# Shaping a minibinder against a DinB family protein

The target is a DinB family protein from Pseudomonadota.

Target sequence: MITAEYARQMTRYTRWQNTSLLTAADGLTDQARRQDRGAFFGSIAATLNHLLWGDRLWLCRLTGADMPNVGSLTASATEILEWDSYKSARATCDADLTTWAEALTDEDTSGDVHWHSFAMNRAFVTPRDIAIIHLFNHGTHHRGQVHAMLTAAGAKPDDTDLPFMPVV

Starting binder: NHYLSPEEQEEAVEKKVAKLDKKIEKLDKKAEKLEEKADKRMAKNYGPGGKGSYADMMKDVQKTMKKLRPIKAQIRDLMMERSGAYSQ

A model of the two together, with the target as the first chain:
Amino acid sequence: MITAEYARQMTRYTRWQNTSLLTAADGLTDQARRQDRGAFFGSIAATLNHLLWGDRLWLCRLTGADMPNVGSLTASATEILEWDSYKSARATCDADLTTWAEALTDEDTSGDVHWHSFAMNRAFVTPRDIAIIHLFNHGTHHRGQVHAMLTAAGAKPDDTDLPFMPVV
Amino acid sequence: NHYLSPEEQEEAVEKKVAKLDKKIEKLDKKAEKLEEKADKRMAKNYGPGGKGSYADMMKDVQKTMKKLRPIKAQIRDLMMERSGAYSQ
């Protein structure tokens, strides 16, 4: 059980962390961002792509909007190969996430989400609070992978601890 | 080496870009075939009537991504080369 304020707080955290990671990644060469570092999706760029893909997909499922034109799960990690295009798409998605979270009511955090998995070609029903938690958990999980790769590459992302998130 | 005219320089860049676009198109089609085969396999194995678990599906995804990775890397390298053809 969660509140709409939970989703707003986690959206602010998501944007802070995305900004932190993209700023650190922007300081690397394109080659360094694409280097296979042994992560599940291989590289910084691939992991960031998969994260964006998941955010766009789950936000669509949560809002009931028409499915965006996103690729399949197998293509998720390489959907946007050009770095400036990726940064633009990430910024758009973060703005959409903010719009969703600011409009959310406590009532909107209950009930069920009916969704389709194209990978499994199956319909699912998921509690809405679990789907919201999953969006943020999935994000934190993959940002953790990116953070580890960035520090190994010598980049310096911001702190990650939610209690120390900058006000404003 | 002697200087090319502005028209000859522009023509040389256009030929280089056209050659790079052809290579990218071939690699894009190769990647699309792999993705399409993987999508069909996933629907068969992990969809209705399929016997595979979610864990099996994620291993299959990772295997497919490992095959795609060098192709996508080549595409990105060619995209950088294409962009650099307009720089001086």

Every structure and outcome here is a computed prediction, untested by experiment.

## The second helix and its neighbours

Problem: Step 1 makes two changes in the binder's second helix, R69->M and M80->N. How does the design fare?

Solution: It ranks about level, and the starting design remains the baseline. Binder position 69 trades a salt bridge with target D36 for packing against target T78, while N80 loses the methionine's contact with target D30. Gains elsewhere, including a salt bridge from binder R76 to target E82, may offset the losses.

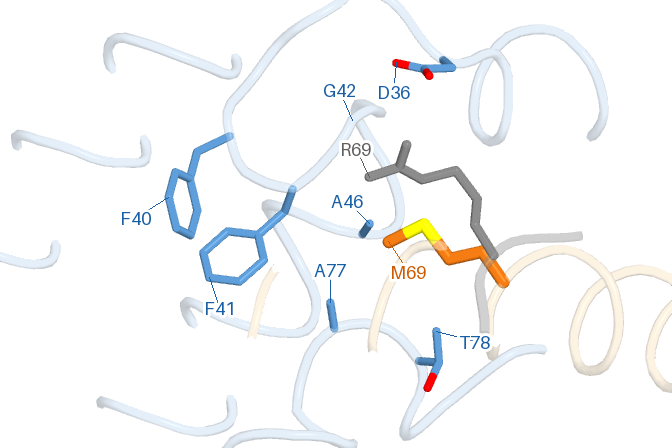
R69->M is shown near target D36 and T78, with the old side chain gray, the new one orange and target residues blue. In every panel, a dashed line is a polar contact in that particular model; the text counts only contacts that most of the models share.

Problem: What follows from Y46->F in the binder's first helix and R69->P in its second?

Solution: The design ranks far lower, with no reliable bound arrangement. Binder Y46 only grazes target M120 in the baseline, so suspicion falls on proline. Methionine also gives up the bridge to target D36, but proline additionally tends to break helices.

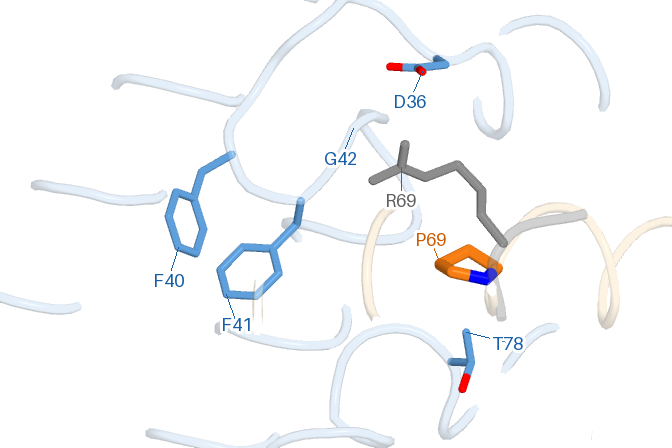
R69->P is shown beside target D36, F41 and T78.

Problem: Step 3 tries Y54->M and M79->N, both in the second helix. Where does it land?

Solution: It comes out far behind in the prediction, and its placement is uncertain. In the baseline, binder Y54 has no lasting target contact, whereas M79 rests against target L81 and E82. A short, polar asparagine probably covers that leucine poorly.

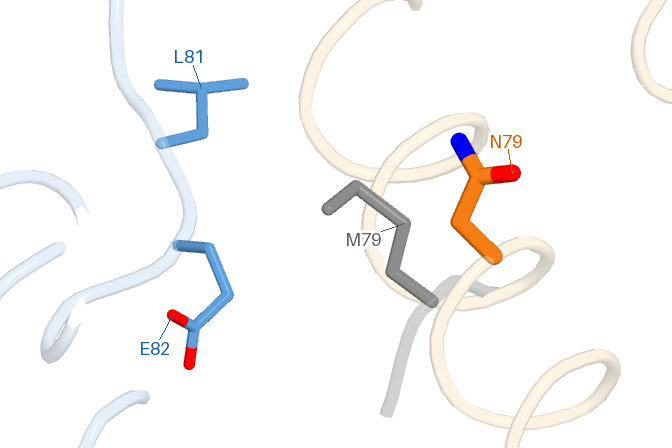
M79->N appears with target L81 and E82.

Problem: How about P48->S in the binder's loop, with Q62->M and I75->L in the second helix?

Solution: The trio ranks far lower and yields no dependable complex. The original proline meets target R122, the isoleucine meets target L81, and the glutamine lies against target F40 and hydrogen-bonds to its backbone. Methionine cannot replace that bond, though any of the three changes could be responsible.

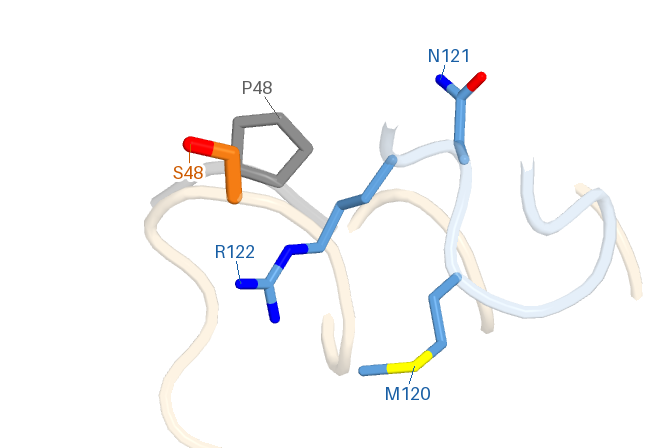
P48->S is drawn near target M120, N121 and R122.

Problem: Step 5 combines D39->Y in the first helix with M57->F and M80->K in the second. What happens?

Solution: The design falls far behind in the prediction, without a trustworthy placement. In the baseline, binder D39 hydrogen-bonds to target S72 and T74, while binder M57 and M80 touch target M120 and D30, respectively. Tyrosine may be too bulky to reproduce the aspartate's bonds, but its effect is not isolated.

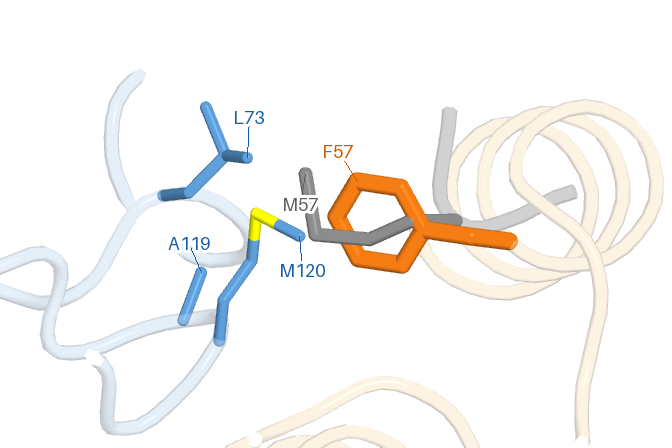
M57->F is shown near target L73, A119 and M120, with the variant laid onto the baseline's pose.

Problem: Suppose the second helix takes M65->R, R69->K and M80->E. Which way does the ranking move?

Solution: The variant ranks far lower, and its docking is unresolved. Arginine brings charge to where binder M65 meets the nonpolar ring of target F41, and glutamate brings an acid toward target D30. Both look less suitable than lysine, which could still pair with target D36.

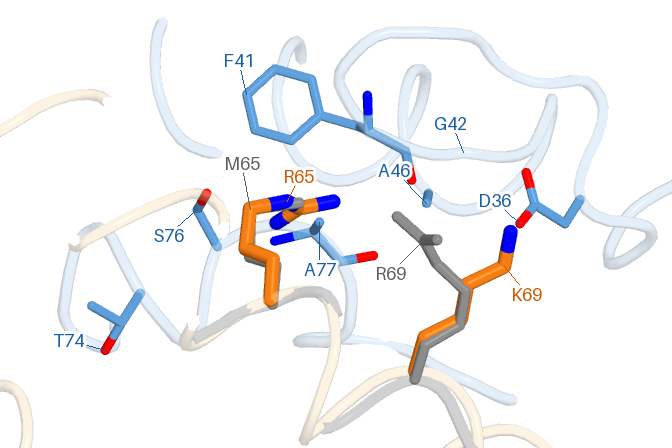
M65->R and R69->K are overlaid on the baseline's pose near target D36, F41 and A77.

Problem: What do A38->Q in the first helix and M65->T and L68->K in the second do together?

Solution: They put the design far behind in the prediction, with no clear way to sit on the target. Binder A38 and L68 only brush target T74 in the baseline. All three replacements are more polar, and threonine may be too short to reach target F41 as methionine does.

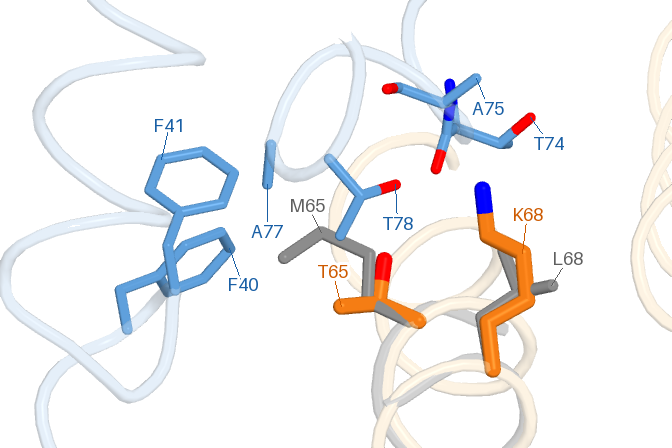
M65->T and L68->K are superimposed on the baseline's pose beside target F41, T74 and T78.

Problem: Step 8 pairs M57->F with A73->R, both in the second helix. What is the result?

Solution: This pair ranks far lower and cannot be placed reliably. The original alanine skims target R34, so arginine could introduce repulsion. A rigid ring may also fit target M120 less well than flexible methionine. Both designs containing F57 fare poorly, but neither tests it alone.

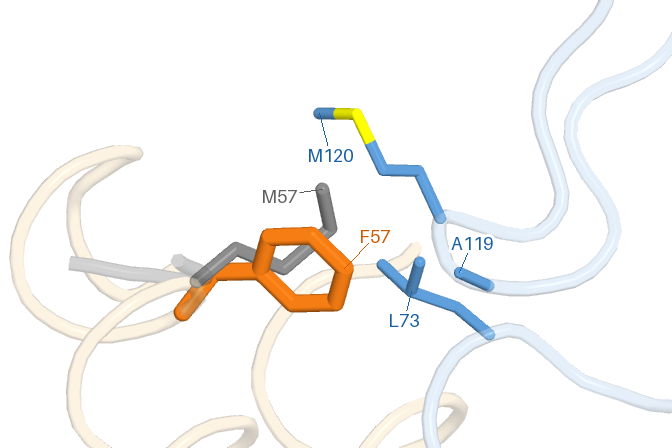
M57->F appears beside target L73, A119 and M120.

## The helix faces opposite target R34, F41 and T74

Problem: How does the second helix respond to M65->I and R76->A?

Solution: The design comes out far ahead in the prediction and becomes the baseline. Binder I65 preserves nonpolar contact with target F41. Binder R76 bridges to target D30 and touches L81 and E82, but also lies against the like-charged target R34, whereas alanine keeps only the R34 contact. Relief of repulsion may outweigh the lost bridge, although isoleucine could contribute too.

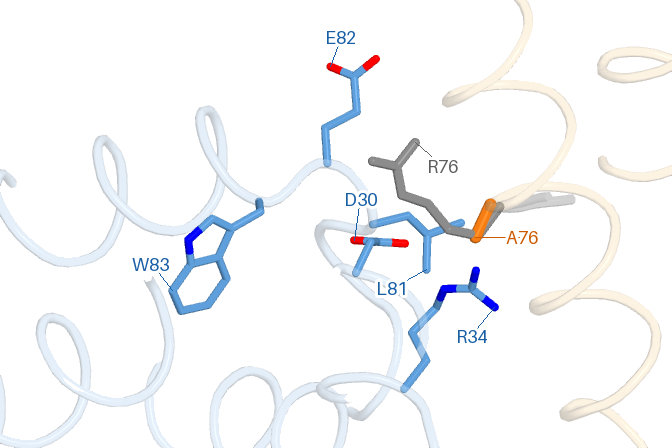
R76->A is shown among target D30, R34, L81 and E82.

Problem: Step 10 introduces E35->T in the first helix, plus T64->V and A73->G in the second. How does it compare?

Solution: It ranks higher, and all three changes carry forward. Binder V64 meets target T74 as threonine does, perhaps suiting its methyl group better, and binder M42 gains contact with that same residue. Binder T35 only brushes target A75, where glutamate makes fuller contact, and position 73 still skims target R34. The credit cannot be divided.

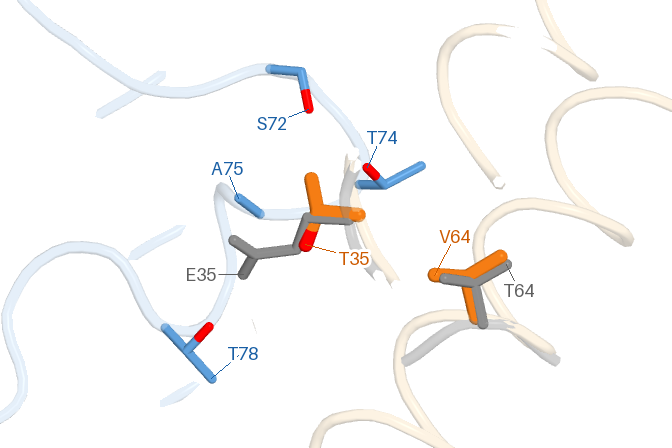
E35->T and T64->V are drawn with target S72, T74, A75 and T78.

Problem: What comes of M42->A in the first helix, with R69->E and K72->Y in the second?

Solution: The result ranks far lower. Binder A42 loses the methionine's contact with target T74. At binder position 69, the salt bridge to target D36 and the hydrogen bond to the target F41 backbone disappear, though binder K66 picks up D36. Tyrosine retains the lysine's contacts with target T78 and L81, making charge reversal and lost packing the likelier causes.

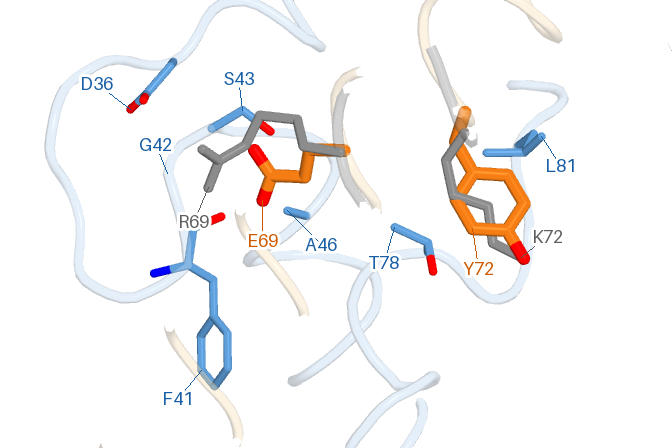
R69->E and K72->Y appear near target D36, F41, T78 and L81.

Problem: Two neighbours in the first helix change, A38->L and D39->E. Where does that leave the design?

Solution: It comes out far behind in the prediction. Binder L38 gains contact with target T74, but E39 loses the hydrogen bonds to target S72 and T74. Packing against target L81 and R34 also thins. Glutamate may be too long for the bonding geometry, or leucine may push the helix aside.

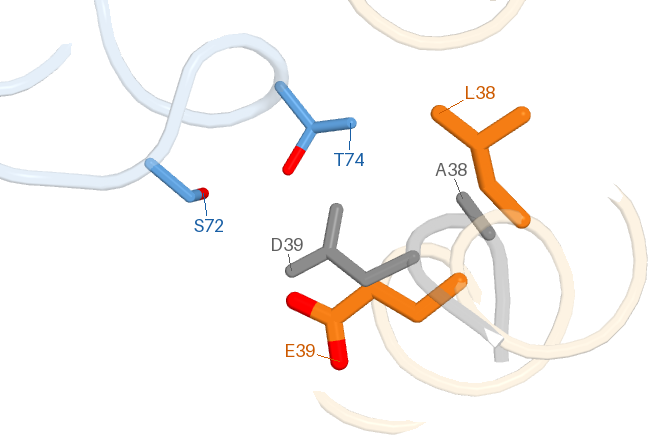
D39->E and A38->L are shown with target S72 and T74.

## The second helix from target F40 to L81

Problem: Step 13 makes I75->M and D77->E in the second helix. What is their effect?

Solution: The ranking is essentially unchanged, so the baseline stays. Methionine covers target L81 as isoleucine does, while glutamate loses the aspartate's salt bridge to target R34. That bridge appears dispensable here, unless methionine compensates.

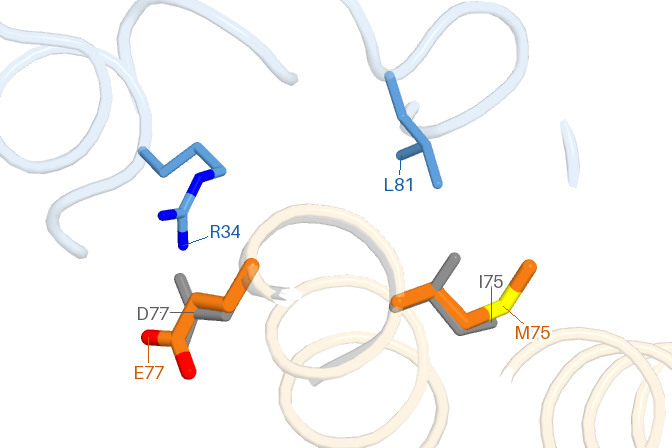
D77->E and I75->M are drawn beside target R34 and L81.

Problem: How do Q62->R, R69->K and A76->F fare along the same helix?

Solution: Together they rank lower. Binder R62 keeps the hydrogen bond to target F40. Binder K69 keeps the bridge to target D36 but loses its packing there and the bond to the target F41 backbone. Binder F76 spreads across target D30, R34 and L81, while binder M80 leaves D30. These mixed contacts do not settle the cause.

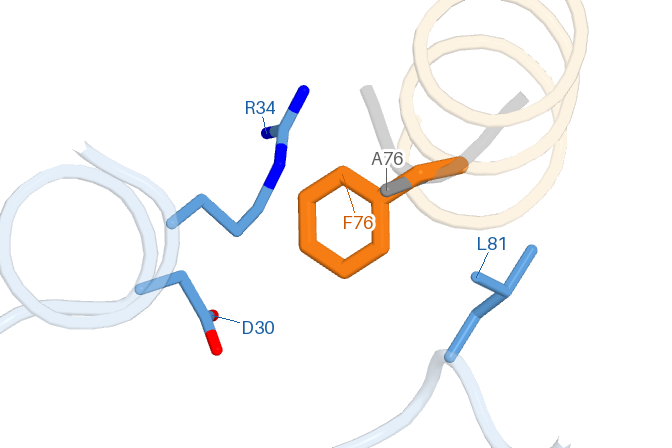
A76->F appears among target D30, R34 and L81.

Problem: What happens with I65->F and M79->L in the second helix?

Solution: The pair comes out ahead in the prediction, and both changes are kept. Binder F65 retains target F41 and A77 and also reaches A46 and T78, while binder L79 preserves contact with target L81 and E82. Binder V61 now meets target F41, and binder A43 forms a backbone hydrogen bond with target A119. The ring's broader packing is a plausible cause, though leucine may share the credit.

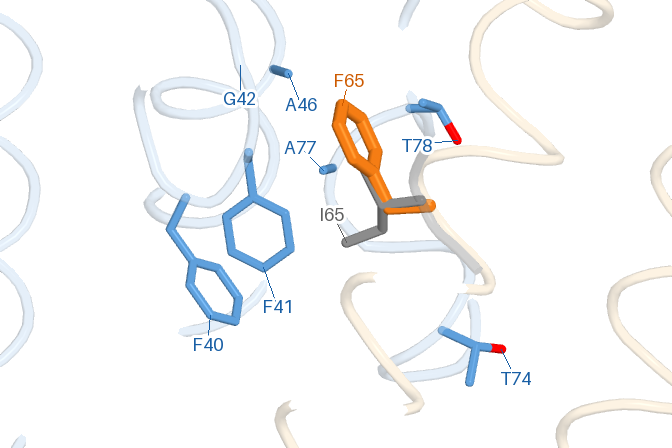
I65->F is shown with target F41, A46, A77 and T78.

## The whole interface

The best design carries E35->T, T64->V, M65->F, A73->G, R76->A and M79->L. It ranks far higher than the start, and its interface is predicted with confidence.

Final binder: NHYLSPEEQEEAVEKKVAKLDKKIEKLDKKAEKLTEKADKRMAKNYGPGGKGSYADMMKDVQKVFKKLRPIKGQIADLLMERSGAYSQ

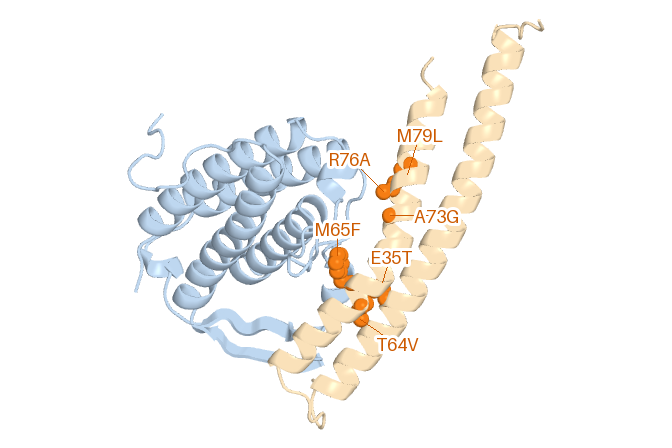
The final complex shows the target in pale blue and the binder in pale orange, with side chains that differ from the start as orange spheres.

The predictions favor a nonpolar centre, with binder F65 and V61 against target F41, M58 against target F40, and M57 against target M120. Binder I75 and L79 cover target L81, where methionine also seems acceptable. Binder M42 meets target T74, P48 meets target R122, and a small, neutral A76 sits beside target R34.

Among polar groups, they favor a short aspartate at binder position 39 for target S72 and T74, a hydrogen-bond donor at 62 for the target F40 backbone, and arginine at 69 near target D36, although methionine there is tolerated in the starting design.

Because every step combines changes, the warnings are inferences. The predictions favor avoiding proline or an acid at binder position 69, polar side chains at 65 and 79, a ring at 57, larger residues at 39, and positive charge close to target R34.